A binder for the chemotaxis phosphatase CheX-like domain-containing protein of Rhodopirellula sallentina faces a mixed chemical problem. The site considered here is largely helical, and it sets leucines and a methionine close beside aspartates and glutamates. Nonpolar side chains gain from being covered, while carboxylates pay a price for losing water, so anything that lies across this surface has to reconcile the two. All the structures and binding outcomes below come from computed predictions of the interface, with nothing measured.

The target sequence, which may be one domain of the full protein: MTLPSDGMNTDPMTIEMAVTDAIDQSVRNTFQTMLGTDVVNISHTANNRFAASDSDGMGSDSDRILSIEMSWTGGLTGFLTLIVDTHSADRWANALLGGRECEEGHLVCREDRDDSVREITNLIVGGAKTRLEDFNLTMTLPIVRYVQPRSLDCTAASTDIRLIYRADSAKFALLASVNERF

The starting binder, a minibinder of 68 residues: MKKELLFSEAVGNYIVEFSTFKDKNGKDMYIASAKDKETGEVIKEFVSDDQHKTYKEYFKLKKLLRKL

This is the structural model for those sequences.
């Protein structure tokens, strides 16, 4: 007879650590595969404040910050949100779509920026899901929102997991909330 | 030779894939391809030893086929 705990973990700290590790490994793998870049986790450093102006690449426009959210259900419920400024997102889009004849002279349009951040989020969440296979997770499609920096304070306050990264000159965050289902 | 499928997405009537394999010298190689969902016919393929370059082609294939 299999014990009831074989697919369910009731220790919130152990689950949070497993999810954190799964996200961290997936972020590293995603940026290496997609952009050929190393990612540094700076969550534990003095530069770890995402809501600070230097982390959001501050302009004055309402389109300065992208929030890409995916929800999950299964053995866990919750969400994962990628937060990045639009300048960094444009650099990612250019890196994914550029390098063709004359393409470096092409403007990065909002559609390409949105497609690129959706792709990045899909890879991160998909990789984390694979590393969390015991929870049998199902993920929604990524929803891209353009938000004001002040709304990030509310989102950050509602999350259990806050990972801050640097990839080249880009600073970005992964915010996640997890709850185990009974 | 043994291919490993890393990513796959259905886009309209096509399946777009990103795969890896080792060549005869053990070097890592990557494939971005699109094939007809019903017939399996490969309609476009890009192969290189550069993972991120090949991933860029995989992403571009998906964007191209979404417009069809």
């Amino acid at each position: 007879m299999t014990l009831p705990s074989d697919g369910m973990n009731t220790d919130p700290m152990t689950i949070e650590m497993a999810v954190t590790d799964a996200i961290d490994q997936s972020v590293r793998n995603t940026f290496q595969t997609m952009l050929g870049t190393d990612v540094v986790n700076i969550s534990h450093t003095a530069n770890n404040r995402f809501a600070a102006s230097d982390s959001d690449g501050m302009g004055s426009d309402s389109d300065r910050i992208l929030s890409i959210e995916m929800s999950w259900t299964g053995g866990l419920t919750g969400f994962l949100t990628l937060i990045v400024d639009t300048h960094s997102a444009d650099r990612w889009a250019n890196a994914l779509l550029g390098g063709r004849e004359c393409e470096e002279g092409h403007l990065v349009c909002r559609e390409d920026r949105d497609d690129s951040v959706r792709e990045i989020t899909n890879l991160i969440v998909g990789g984390a899901k694979t590393r969390l296979e015991d929870f049998n997770l199902t993920m929604t499609l990524p929803i891209v929102r353009y938000v004001q920096p002040r709304s990030l304070d509310c989102t950050a306050a509602s999350t259990d997991i806050r990972l801050i990264y640097r990839a080249d000159s880009a600073k970005f965050a992964l915010l996640a909330s997890v709850n185990e289902r009974f | 030779m043994k291919k490993e499928l890393l990513f796959s997405e259905a886009v309209g009537n096509y399946i777009v894939e990103f795969s890896t394999f080792k060549d005869k010298n053990g070097k890592d190689m990557y494939i971005a391809s699109a094939k007809d969902k019903e017939t399996g016919e490969v309609i476009k393929e890009f192969v290189s030893d550069d993972q991120h370059k090949t991933y860029k082609e995989y992403f571009k294939l998906k964007k191209l086929l979404r417009k069809l």

Each variant makes one change to the template, meaning the best design so far, and is compared with it. The starting binder is the first template, and the prediction cannot place it on the target with confidence.

If Y to V at position 55 is introduced into the binder's helix, binding is predicted to weaken. The change trades a large phenol for a short, branched side chain that is less comfortable in a helix. Neither design has a dependable placement on the target, so no particular contact can be blamed, and Y55 stays.

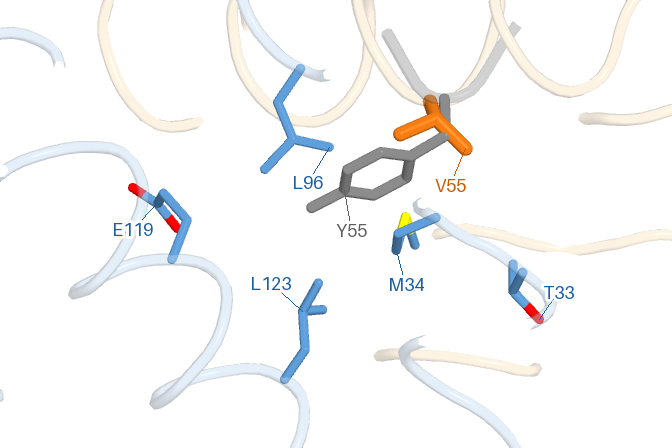
Y to V at position 55 near target T33, M34, L96, E119 and L123, with the old side chain gray, the new one orange and the target's residues blue. Only one of the repeated predictions is pictured each time, with dashes for its possible hydrogen bonds; the text counts only contacts that most of the models share.

For the variant with F to I at position 59, one turn further along the helix, the modelled interface binds worse. Isoleucine keeps the position hydrophobic but gives up the flat aromatic ring. The binding mode is uncertain both before and after, which leaves the cause open. The template keeps F59.

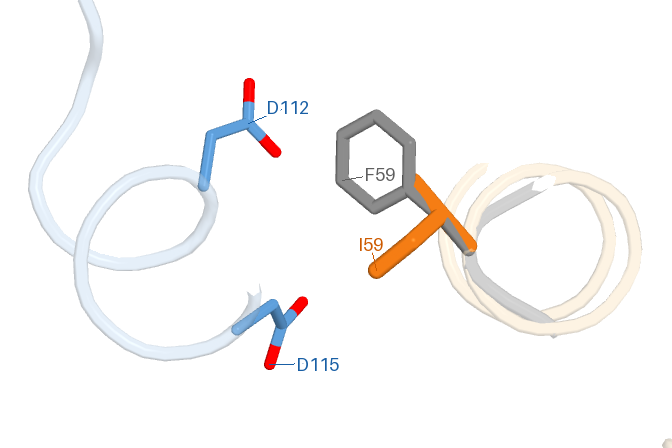
F to I at position 59, with the old binder laid onto the new pose and target D112 and D115 drawn.

With F to T at position 7, in the binder's first strand, predicted affinity is similar to the template's. A small polar side chain replaces the ring, and the binder still finds no settled position on the target. The change is not carried forward.

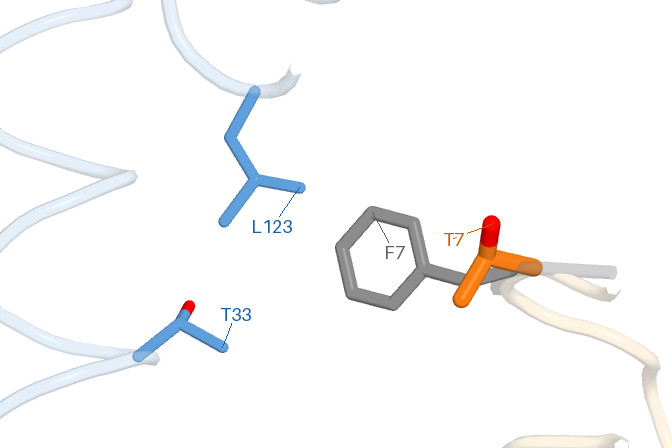
F to T at position 7, shown with target T33 and L123.

If F to Y at position 7 is introduced, binding is expected to improve. The binder now takes up a confident pose, in which its Y7 rests against target L123. Tyrosine offers a ring for covering the leucine and a hydroxyl that tolerates water, which may suit the edge of an interface better than either phenylalanine or threonine. No hydrogen bond from that hydroxyl to the target appears, however, so the contacts explain the gain only in part. This variant becomes the template.

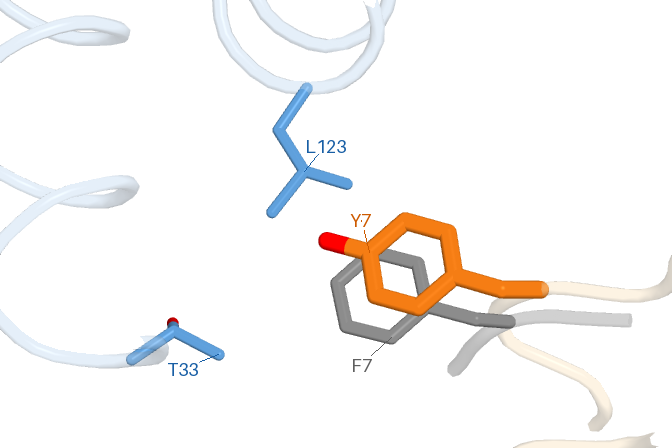
F to Y at position 7, shown with target T33 and L123.

For the variant with Y to F at position 58, the interface is predicted to bind about as well as before. This helix residue only grazes target E119, with or without its hydroxyl, so that group seems to contribute little. The template retains Y58.

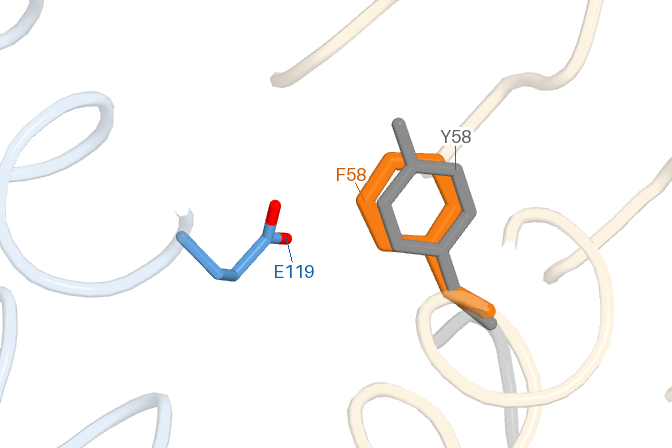
Y to F at position 58, beside target E119.

With Y to E at position 55, computed affinity is far lower. In the template, the binder's Y55 lies against target T33, M34, E119 and L123 and forms a hydrogen bond with E119. With glutamate there, the confident pose is lost. The tyrosine appears to serve both sides of the site's chemistry, covering nonpolar surface with its ring and giving a carboxylate a partner. Glutamate does neither well and would bring a negative charge near E119. The earlier valine also lacks the ring and the hydroxyl. Y55 is kept.

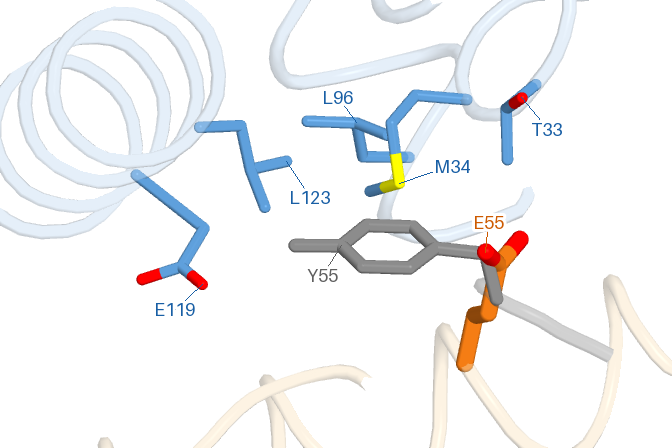
Y to E at position 55, among target T33, M34, L96, E119 and L123.

If F to V at position 59 is introduced, predicted binding weakens sharply. The binder's F59 sits against target L96, L97, D115, S116 and E119, bridging the leucine pair and the neighboring acidic stretch. Valine is probably too short to span that space, and the variant can no longer be placed reliably. It is set aside.

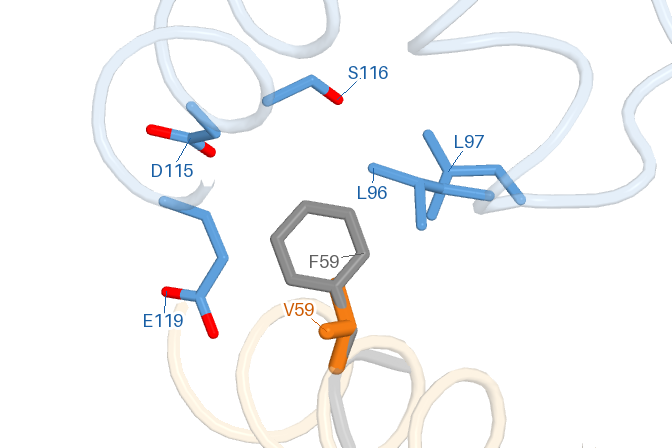
F to V at position 59, with the variant laid onto the earlier design's pose and target L96, L97, D115, S116 and E119 drawn.

For the variant with F to Q at position 59, the modelled interface binds far worse. Glutamine has more reach than valine and could in principle hydrogen bond to target D115, S116 or E119, yet no dependable pose emerges. A flexible amide is likely a poor substitute for a ring against target L96 and L97. F59 remains.

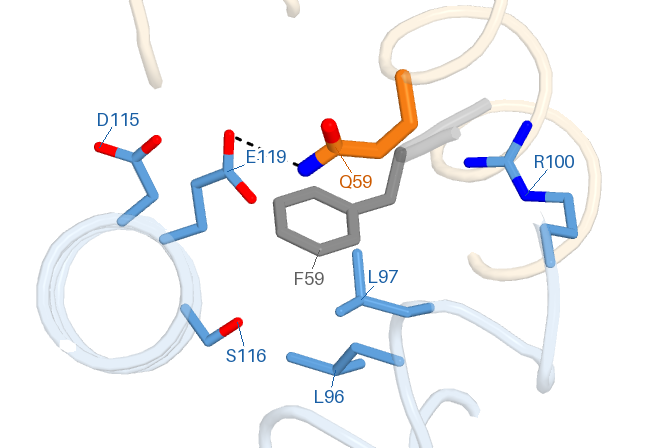
F to Q at position 59, shown with target L96, L97, R100, D115, S116 and E119.

With K to I at position 67, near the binder's C-terminus, expected affinity is about level with the template's. The lysine forms a salt bridge with target E111, whereas the isoleucine makes no lasting contact with the target. An ion pair at the rim of an interface competes with water and often yields little net benefit, which may be why this one is dispensable. The template keeps K67.

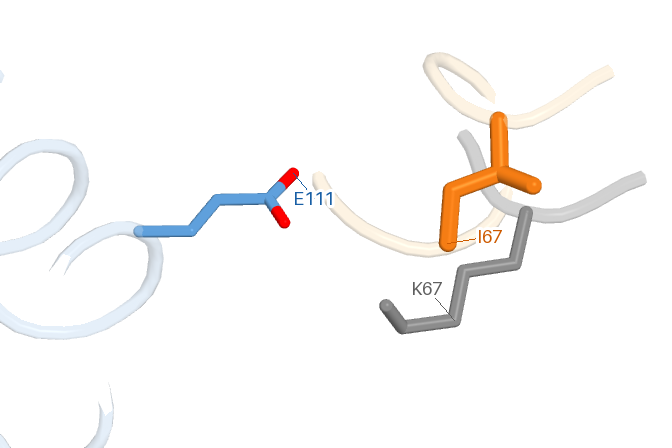
K to I at position 67, beside target E111.

If F to L at position 59 is introduced, binding is predicted to weaken greatly. Leucine is hydrophobic and well suited to a helix, but the pose that held F59 against target L96, L97, D115, S116 and E119 again becomes uncertain. Taken with isoleucine, valine and glutamine, this suggests that the position needs the size and flat shape of the ring, and that hydrophobicity alone is insufficient. The phenylalanine stays.

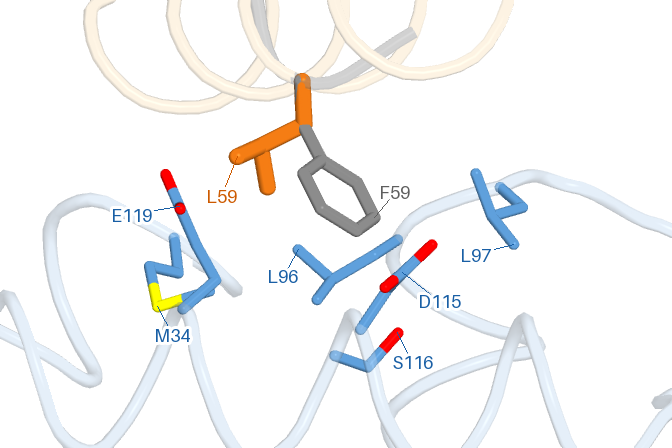
F to L at position 59, with the variant laid onto the earlier design's pose and target M34, L96, L97, D115, S116 and E119 drawn.

For the variant with K to S at position 60, the computed interface binds much worse. The binder's K60 leans on target L97 without forming a salt bridge, and the serine variant has no reliable placement. Lysine's methylene chain can act as nonpolar packing surface, which serine cannot supply. Lost positive charge near an acidic site and a less stable helix may also contribute. K60 is retained.

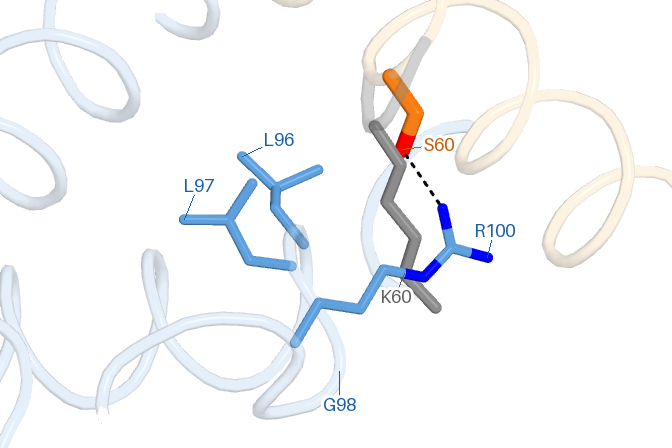
K to S at position 60, shown with target L96, L97, G98 and R100.

With K to V at position 62, predicted affinity is far lower. The change removes the binder's salt bridge to target E119, and confidence in the pose goes with it. Because the binder's Y55 and F59 both lie against E119, that carboxylate is probably partly shielded from water and more dependent on a countercharge than E111 is. The template keeps K62.

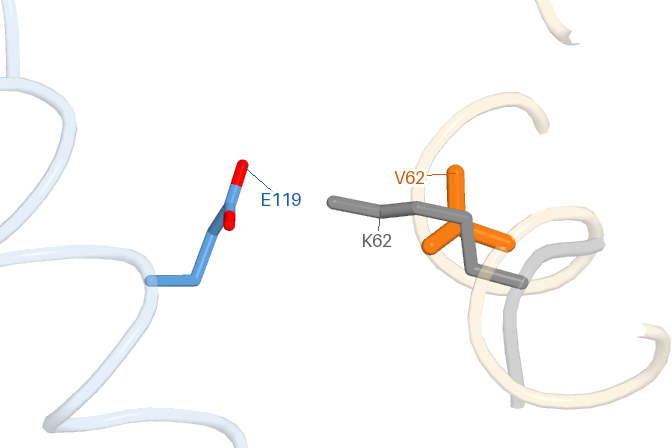
K to V at position 62, beside target E119.

If H to P at position 52 is introduced, modelled binding improves by a wide margin. The histidine touches target T33, L35 and G36, while the proline keeps L35 and G36 and gives up T33, so added contacts do not account for the result. Position 52 lies in the first turn of the binder's helix, where proline is well tolerated. It may stiffen the start of the helix while presenting a compact nonpolar ring to the target's leucine and glycine. This variant, carrying Y7 and P52, becomes the template.

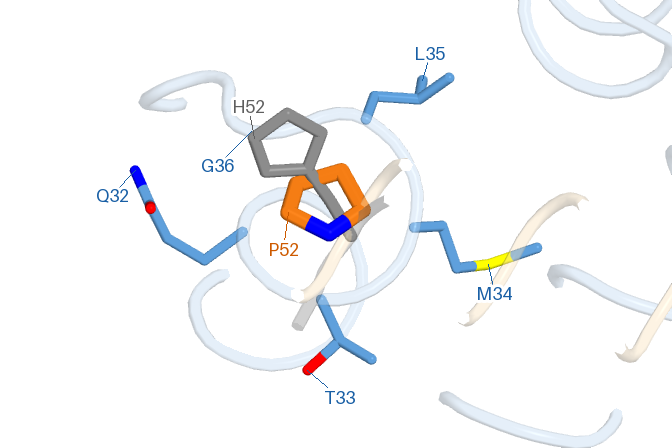
H to P at position 52, shown with target Q32, T33, M34, L35 and G36.

For the variant with Q to K at position 51, the interface is expected to bind better. Glutamine simply rests on target T33, and lysine keeps that contact while adding a hydrogen bond to the same residue. The longer side chain, ending in a good donor, plausibly reaches an acceptor that glutamine misses. K51 joins Y7 and P52 in the template.

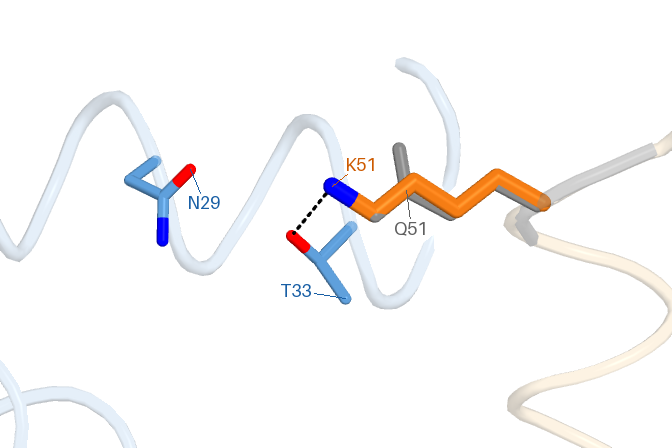
Q to K at position 51, shown with target N29 and T33.

With K to H at position 63, computed affinity is much lower. The binder's K63 lies along target L97 and forms salt bridges with D112 and D115. Histidine touches all three and hydrogen bonds to both aspartates, but it is shorter and mostly uncharged at neutral pH. Contacts also shift elsewhere. The binder's R66 now meets target D115 in a salt bridge and its K67 pairs with D112, while at the other end of the helix K51 stops packing against T33 and P52 leaves L35 and G36. The helix seems to tilt toward the aspartates at the expense of its N-terminal contacts, and the new ion pairs do not make up the loss. K63 stays.

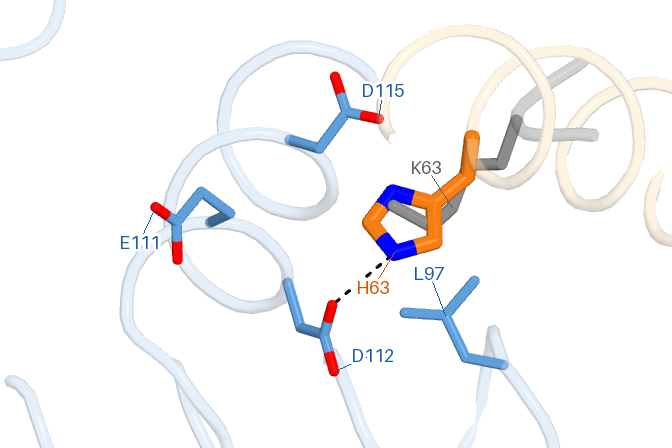
K to H at position 63, shown with target L97, E111, D112 and D115.

The best design overall combines F to Y at position 7, Q to K at position 51 and H to P at position 52. It has a confident modelled interface and is predicted to bind far better than the starting binder.

Its sequence: MKKELLYSEAVGNYIVEFSTFKDKNGKDMYIASAKDKETGEVIKEFVSDDKPKTYKEYFKLKKLLRKL

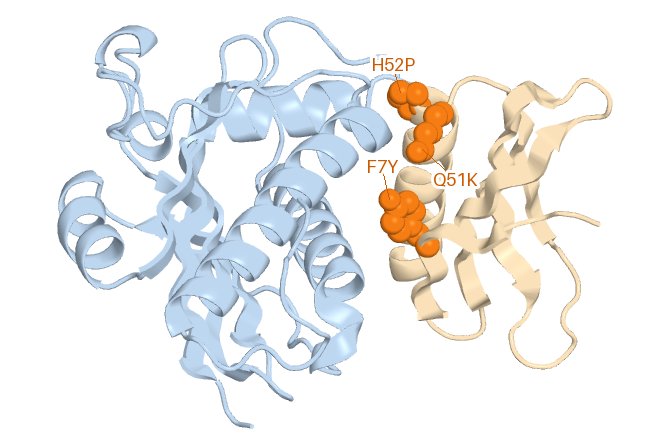
The final complex, with the target pale blue, the binder pale orange and the side chains that differ from the start as orange spheres.

For this target, the predictions favor a helix with two aromatic anchors flanked by lysines. Binder position 55 does best with tyrosine, covering target T33, M34 and L123 and hydrogen bonding to E119, and position 59 with phenylalanine against L96 and L97. Around them, the favored lysines are K62 for target E119, K63 for D112 and D115, and K60 for its long chain against L97. At the start of the helix, the models prefer lysine at 51 for target T33 and proline at 52 for L35 and G36, with tyrosine at strand position 7 resting on L123.

Positions 58 and 67 look more forgiving, on the evidence of one change each. Two further features of the binder remain untested: K56 packs against target A95 and L96 and hydrogen bonds to the A95 backbone, and E9 sits close to the like charge of target E119. The predictions argue against replacing either aromatic anchor with an aliphatic or polar side chain, putting an acid at 55, or exchanging the lysines at 60, 62 and 63 for shorter, uncharged residues.